Engineer: The target is the abscisic acid receptor PYL8.

Target sequence: MMVTNDYITVNGSGSGGFGKIEEDYIKRHHKHDVHDHQCSSSLVKHIKAPVHLVWSLVRRFDQPQKYKPFVSRCIVQGDLQIGSVREVNVKSGLPATTSTERLELLDDEEHIFGMRIVGGDHRLKIIWNFSNFISTSSSKLQNYSSIVTVHPEVIDGRPGTLVIESFVVDVPDGNTKDETCYFVEALIKCNLKSLADVSEHLAVQDRTEPIDRI

Starting minibinder: EDDEDLEEFARERSKKFEKAFEKFEEFLEEAIAKGKTVEEIIREFRKKFGGEDEEIKAFFKVVVLEFRRERRR

This is the structural model for those sequences.
Amino acid sequence: MMVTNDYITVNGSGSGGFGKIEEDYIKRHHKHDVHDHQCSSSLVKHIKAPVHLVWSLVRRFDQPQKYKPFVSRCIVQGDLQIGSVREVNVKSGLPATTSTERLELLDDEEHIFGMRIVGGDHRLKIIWNFSNFISTSSSKLQNYSSIVTVHPEVIDGRPGTLVIESFVVDVPDGNTKDETCYFVEALIKCNLKSLADVSEHLAVQDRTEPIDRI
Amino acid sequence: EDDEDLEEFARERSKKFEKAFEKFEEFLEEAIAKGKTVEEIIREFRKKFGGEDEEIKAFFKVVVLEFRRERRR
Repeated sequence: MMVTNDYITVNGSGSGGFGKIEEDYIKRHHKHDVHDHQCSSSLVKHIKAPVHLVWSLVRRFDQPQKYKPFVSRCIVQGDLQIGSVREVNVKSGLPATTSTERLELLDDEEHIFGMRIVGGDHRLKIIWNFSNFISTSSSKLQNYSSIVTVHPEVIDGRPGTLVIESFVVDVPDGNTKDETCYFVEALIKCNLKSLADVSEHLAVQDRTEPIDRI
Repeated sequence: EDDEDLEEFARERSKKFEKAFEKFEEFLEEAIAKGKTVEEIIREFRKKFGGEDEEIKAFFKVVVLEFRRERRR
């Protein structure tokens, strides 16, 4: 069984498996200042939904739970503009993890969304018993920042979206860059799969409804 | 109307992820109680979770690998 992988990752130095269009978008919009103690990668997802539907989900800094599968609630202090901070909690029934995140970029014309984790507990606490939890000795998401962009494309003759998500994060002591990137990439893949599913659901609804004349 | 349908769709998707996560937690607890090695856990994980989305499987593999790292401490 060959599974077509919609994800392409590049760790460090450039284009390793991206097409020329993806490389161009990454070079223009996904620049990170990556220091020696950090790792960085970019992921690509092709979504069978028009850009405006995908962006309608990505742009909502105040409502990540609309597409991020493990978010239980999100509370935003202040206006939804650059510098706003959200508190994100994991769904009940799972070990609690919190994330305090700041909106860094929001460009509705170019479809650029950027955020930084500024606090919270990001030690891996997915534990299989609550009496003796497994917690990593260090946070997996120190100095994390990310950029998401969405771009129009055509998929099977219909409007589609190329989503690019890139990040930079500290490599914890005792970890390798590959291990750290693999962890972060796995989280992003879950979010991007969910974004695709929700967006494509919206796209099906639009196709089956009468077209607005205005 | 569209918002209500979207919210229900998102809830169903979220339930799917939660169920997969619960199944994985039970699997890991059982394997550890039986004293299985990390290599045995990975092999059995591939059999039991082969039908899950690739993204979920990748994340669960991360958890197993972190378990191995913590054992080595």

Analyst: Every structure and outcome discussed here is a computational prediction, and none comes from an experiment.

Engineer: The first design makes D2P/F21M/A58E in the binder. D2 has no lasting contact, F21 rests on target L94, and A58 grazes target Y182 and A186. How does it compare with the start?

Analyst: It ranks better and becomes the reference, the design we build on and compare against. The binder shifts, and E58 lies against target Y182 while forming a salt bridge with K189. M21 only brushes target I126, and P2 stays out of contact. The new charge pair may help, but its effect can't be separated from those of the other mutations.

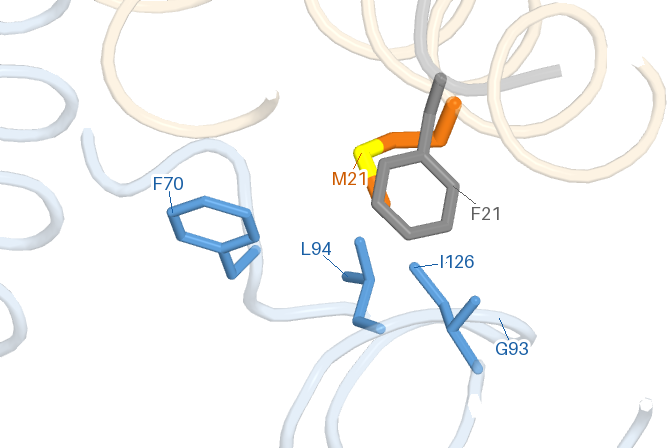
F21M near target F70, L94 and I126, with the old side chain gray, the new one orange and target residues blue. In every panel, a dashed line is a polar contact in that particular model; only those that persist from model to model count as bonds in the text.

Engineer: What about R13T/E70N? Binder R13 has a hydrogen bond to target S194 and a salt bridge to D197, while E70 rests against target S137 and S138.

Analyst: That comes out behind in the prediction, so the reference stays. T13 hardly reaches target S194, and N70 settles against target I134. Threonine is short and uncharged, so losing arginine's polar bonds is a plausible cost.

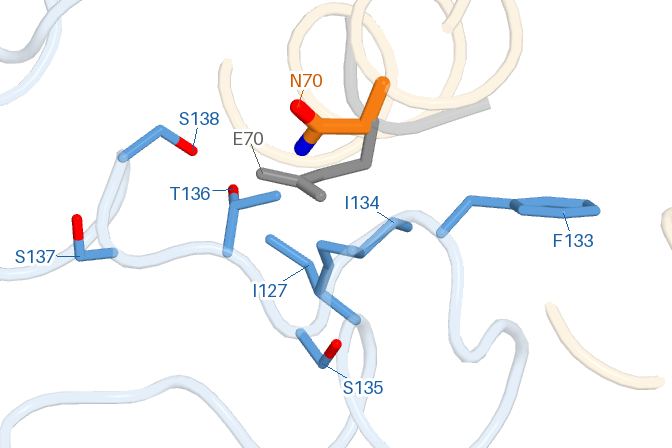
E70N beside target I134, S137 and S138.

Engineer: Next is F17Y/E29Y/E55K. In the binder's first helix, F17 meets target P69 and F70, and E29 meets target F130. In its third, E55 sits among target Y7, K189, C190 and K193.

Analyst: By the model, this design is far less likely to bind. It can't be placed reliably, so its contacts are unknown. One suspect is K55, which would bring a positive charge close to two target lysines.

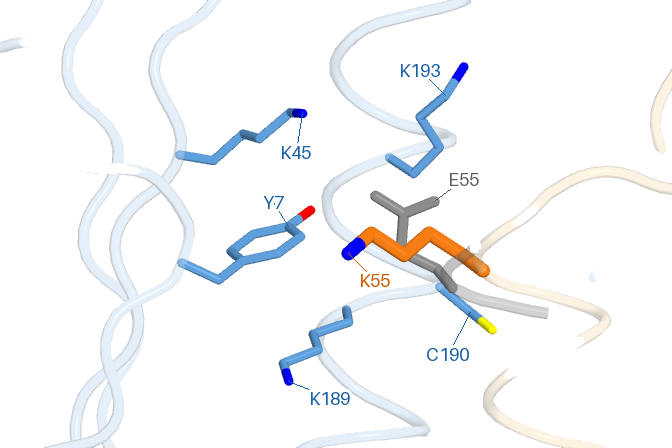
E55K among target Y7, K189, C190 and K193.

Engineer: And D53K/V62I/E70T? D53, in a binder loop, is near the similarly charged target D197. V62 touches target Y182, F183 and A186, and E70 touches target S137 and S138.

Analyst: It ranks far worse, with no dependable placement on the target. Reversing the charge at 53 looks helpful on paper, and isoleucine might crowd position 62, but there are no contacts to check either idea against.

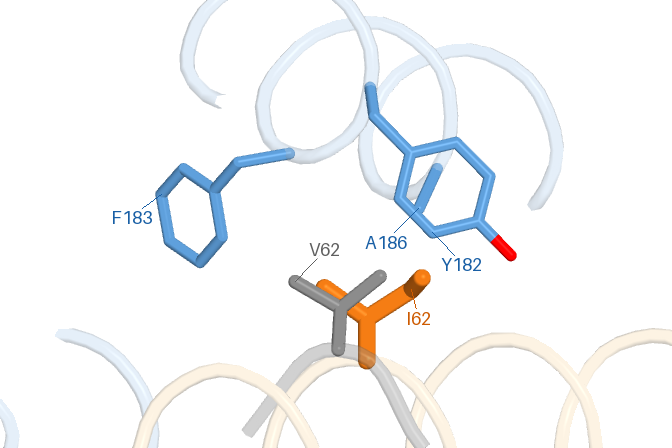
V62I beside target Y182, F183 and A186.

Engineer: E70T also appears in E29W/E70T. Binder E29 starts against target F130, and E70 against the same two serines.

Analyst: The pair ranks worse. W29 still touches target F130, while T70 keeps only target S137. Binder E18 gains contact with target K91, and binder D5 loses a hydrogen bond to target H201. These modest changes offer no clear explanation.

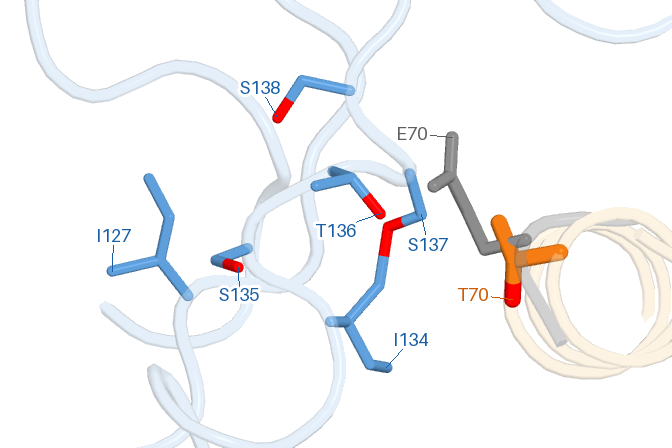
E70T near target I134, S137 and S138.

Engineer: How does E18V/V62A fare? Binder E18 only skims target K91, and V62 lies against target Y182, F183 and A186.

Analyst: It comes out ahead in the prediction, and both mutations enter the reference. V18 rests on target K91, and A62 keeps both aromatic neighbours. Binder E7 gains a salt bridge to target K66, and L6 and S14 settle onto target V198 and P69, though F59 leaves target F70. A smaller residue at 62 may let the helices seat better, but V18 could also contribute.

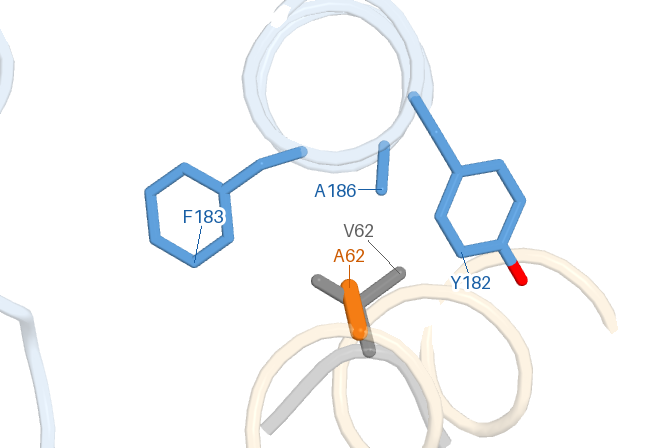
V62A facing target Y182, F183 and A186.

Engineer: Now take A20G/R69K. Binder A20 has no regular partner, and R69 lies against target E179 in a salt bridge.

Analyst: The ranking is essentially unchanged, and neither mutation is kept. K69 preserves the bridge and adds a hydrogen bond to target N175, while G20 stays free. Binder E7 loses its bridge to target K66. Lysine seems an adequate substitute here, probably because it keeps the charge.

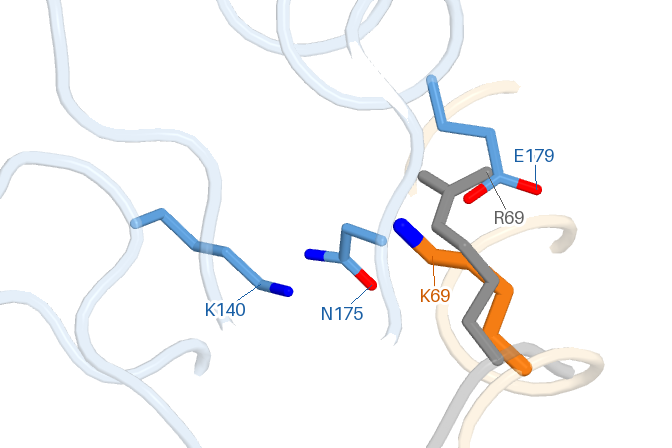
R69K near target K140, N175 and E179.

Engineer: What happens with A62L/F67Y? Binder A62 touches target Y182 and F183, and F67 makes no consistent contact.

Analyst: This one ranks worse. L62 meets the same two rings, Y67 finds no partner, and binder E70 gains a hydrogen bond to target S137. Leucine adds bulk without reaching anything new, which hints that room at 62 is limited.

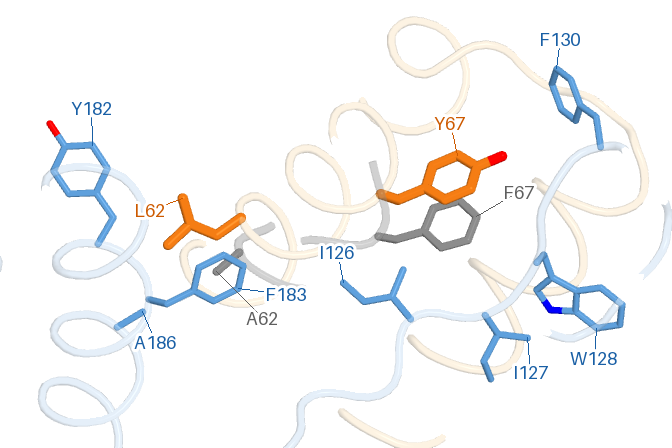
A62L and F67Y with target W128, F130, Y182 and F183.

Engineer: Consider F9L/E25A/L28M. Binder F9 lies across target D197, V198 and H201. E25 touches target G93 and I126, and L28 also touches I126.

Analyst: It falls far behind in the prediction. L9 retains only target H201, A25 meets target W128, and M28 loses contact. Binder A10 reaches target K66, but E7 loses its bridge there and L6 leaves target V198. The broad phenylalanine ring may be what steadies this end of the first helix.

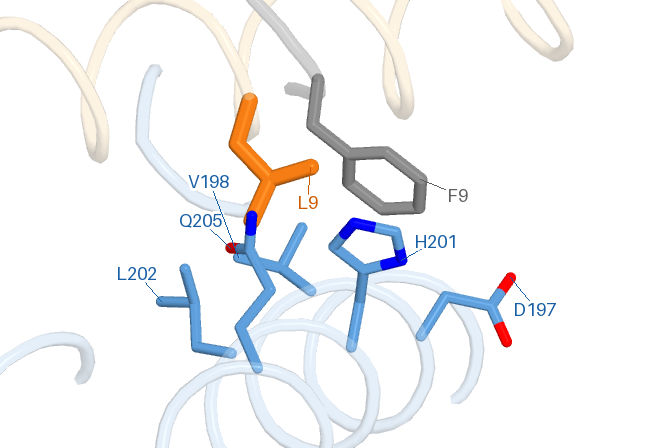
F9L beside target D197, V198 and H201.

Engineer: And A62L/R69H? Binder A62 sits on target Y182 and F183, and R69 pairs with target E179.

Analyst: The model makes it much less likely to bind. L62 touches only target Y182, and H69 scarcely reaches target E179. New contacts elsewhere, including binder M21 and F59 with target I126, don't make up for it. Histidine is shorter than arginine and mostly neutral, so the lost salt bridge may compound a poor fit at 62.

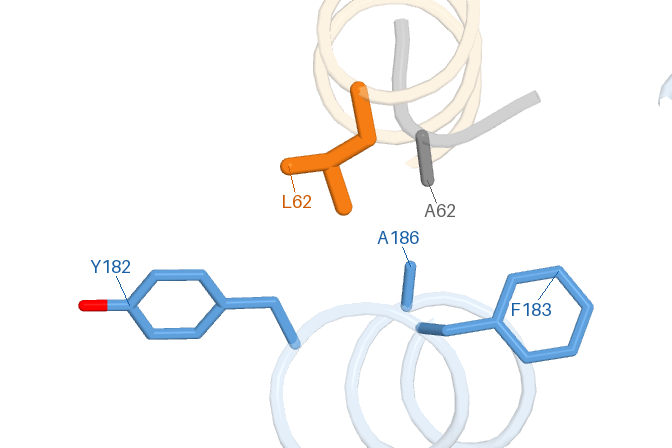
A62L next to target Y182, F183 and A186.

Engineer: Next comes F9W/E58P. Binder F9 covers target D197, V198 and H201, and E58 has its salt bridge to target K189.

Analyst: It ranks far worse, and no trustworthy arrangement emerges. Proline removes the charge and tends to disrupt a helix, while tryptophan may be too large for its site. Either could be responsible.

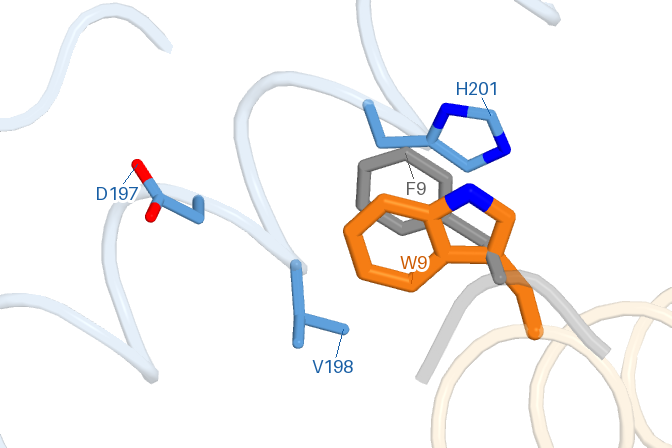
F9W alongside target D197, V198 and H201.

Engineer: What of F17A/F59L? Binder F17 contacts target P69 and F70, and F59 contacts target F183, A186 and L187.

Analyst: By the model it is more likely to bind, and it becomes the reference. A17 still touches target F70, and L59 fits among target F70, A186, L187 and C190. Binder E70 also picks up target F133. Both mutated residues now meet the same target ring, so trimming them together may let it nestle between the helices.

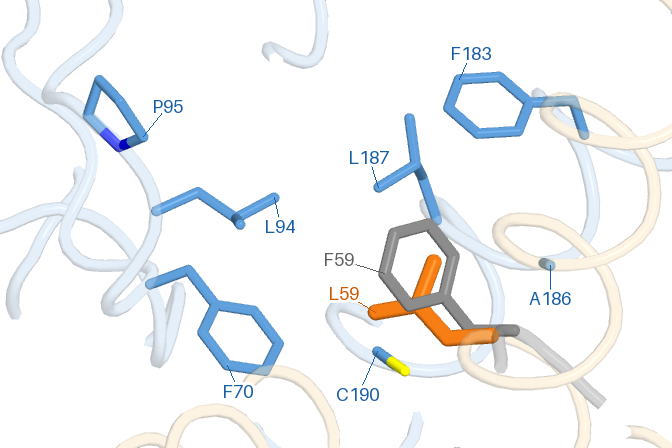
F59L among target F70, A186, L187 and C190.

Engineer: Then there is L6D/A62V/R69L. Binder L6 rests on target V198 and L202, A62 on target Y182 and F183, and R69 on target E179.

Analyst: That ranks worse than the new reference. D6 keeps only target L202, V62 adds target I126, and L69 moves to target F183. The binder shifts, its R13 gaining a hydrogen bond to target S194 while I32 and E55 lose target F130 and Y7, respectively. Aspartate probably suits the hydrophobic patch poorly, although all three mutations may matter.

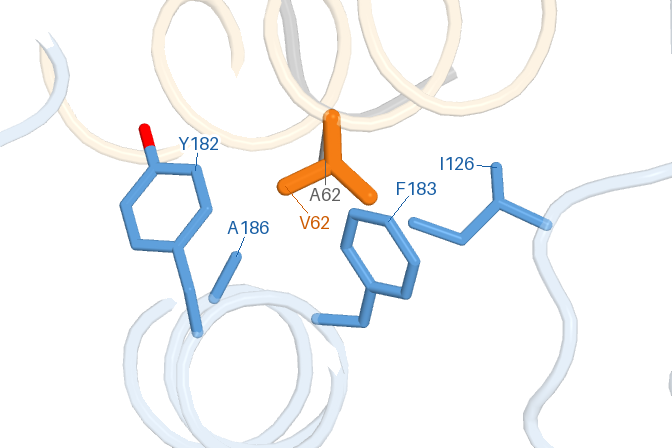
A62V near target I126, Y182 and F183.

Engineer: How about E25A/I32K/R69K? Those binder residues touch target G93, F130 and E179, respectively.

Analyst: The prediction puts it behind the reference. A25 meets target F130, K32 meets target F133, and K69 forms a hydrogen bond to target N175 and a salt bridge to E179. However, binder E66 and E70 leave target F183 and F133, and R72 loses its own bridge to E179. Since R69K was tolerated earlier, the other two mutations seem likelier causes, though the reference has changed since then.

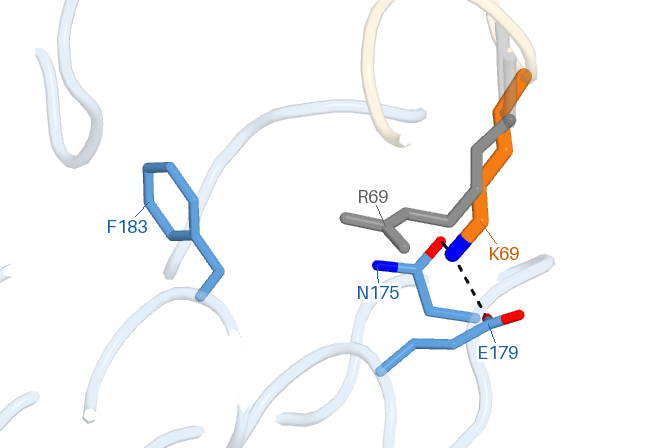
R69K beside target N175, E179 and F183.

Engineer: What does E4M/A10T do? Binder E4 has no stable contact, and A10 lightly brushes target K66 and V198.

Analyst: It comes out about level, so the reference stands. T10 rests against target K66, and M4 remains free. Binder E22 gains target G93, but E7 loses its bridge to target K66 and E55 parts from target Y7. The gains and losses may cancel.

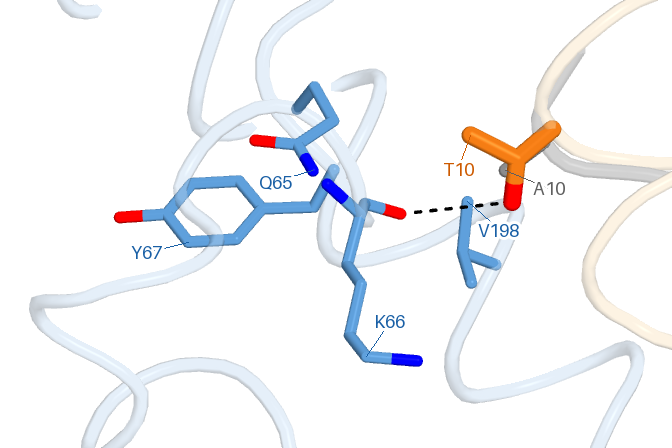
A10T near target K66 and V198.

Engineer: And R13A/L59Q/R69V? Binder R13 touches target S194 and bridges to D197, L59 lies among target F70, A186, L187 and C190, and R69 touches target E179.

Analyst: It comes out far behind, and the model finds no convincing way to dock it. The design removes two positive charges near target acids and puts a polar amide into a hydrophobic site, and any of those changes could account for the drop.

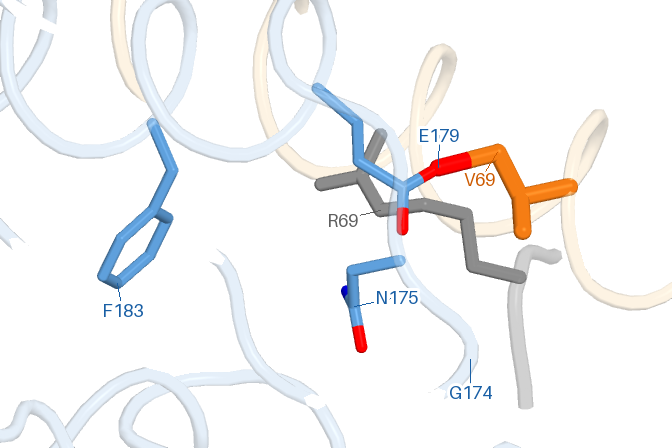
R69V next to target N175, E179 and F183.

Engineer: How does D3N/E66L/E70A compare? Binder D3 has no persistent contact, E66 lies on target F183, and E70 on target F133.

Analyst: It ranks about the same and isn't adopted. N3 stays free, L66 touches target F133 and F183, and A70 just grazes target F130. Binder L59 gains target F183, while R72 loses its bridge to target E179. Extra hydrophobic contact may be offsetting the lost charge pair.

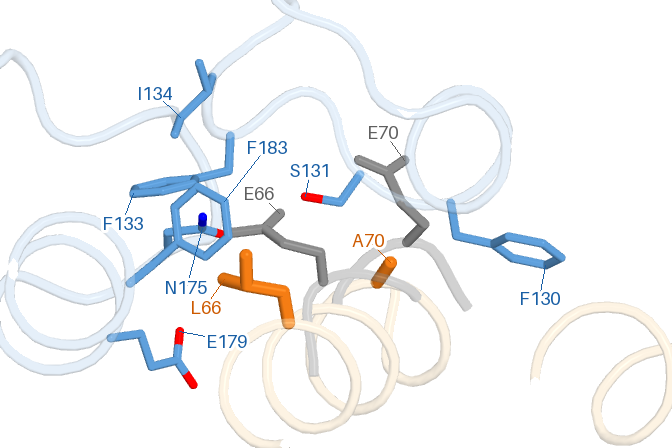
E66L and E70A with target F130, F133 and F183.

Engineer: Which design is best overall?

Analyst: The reference carrying D2P/F17A/E18V/F21M/A58E/F59L/V62A. It ranks far better than the start, and its interface is predicted with confidence.

Final sequence: EPDEDLEEFARERSKKAVKAMEKFEEFLEEAIAKGKTVEEIIREFRKKFGGEDEEIKELFKAVVLEFRRERRR

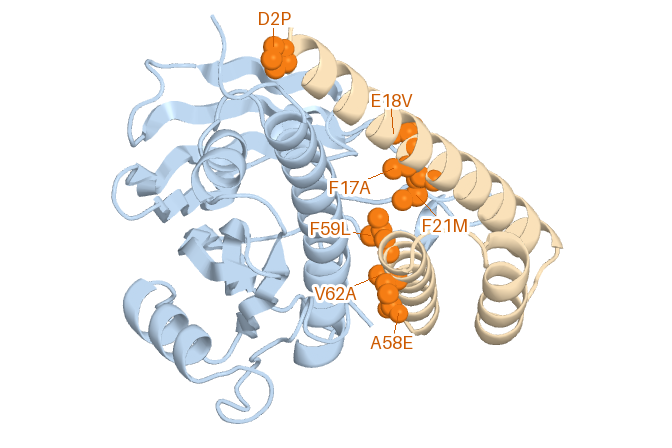
The whole final complex, with the target pale blue, the binder pale orange and side chains that differ from the start as orange spheres.

Engineer: So what does this target want from a binder?

Analyst: The predictions favor two helices presenting compact hydrophobic side chains at the centre of the interface. Binder A17, V18, M21, I56 and L59 gather around target F70, with L59 also reaching target A186, L187 and C190. Alanine at 62 suits target Y182 and F183, and every design that enlarged this position ranks worse. Toward one end, the favored pattern is leucine at 6 against target V198 and L202, and phenylalanine at 9 across target D197, V198 and H201.

Around that centre, the predictions favor complementary charges: binder R13 by target D197, E7 by target K66, E55 by target K189 and K193, and R69 and R72 by target E179. Lysine can apparently serve at 69.

They argue against shortening R13, dropping the positive charge at 69, reversing the charge at 55, swapping F9 for leucine or tryptophan, making 6 or 59 polar, or placing proline within the third helix. Because the mutations always came in groups, each of these preferences is an inference.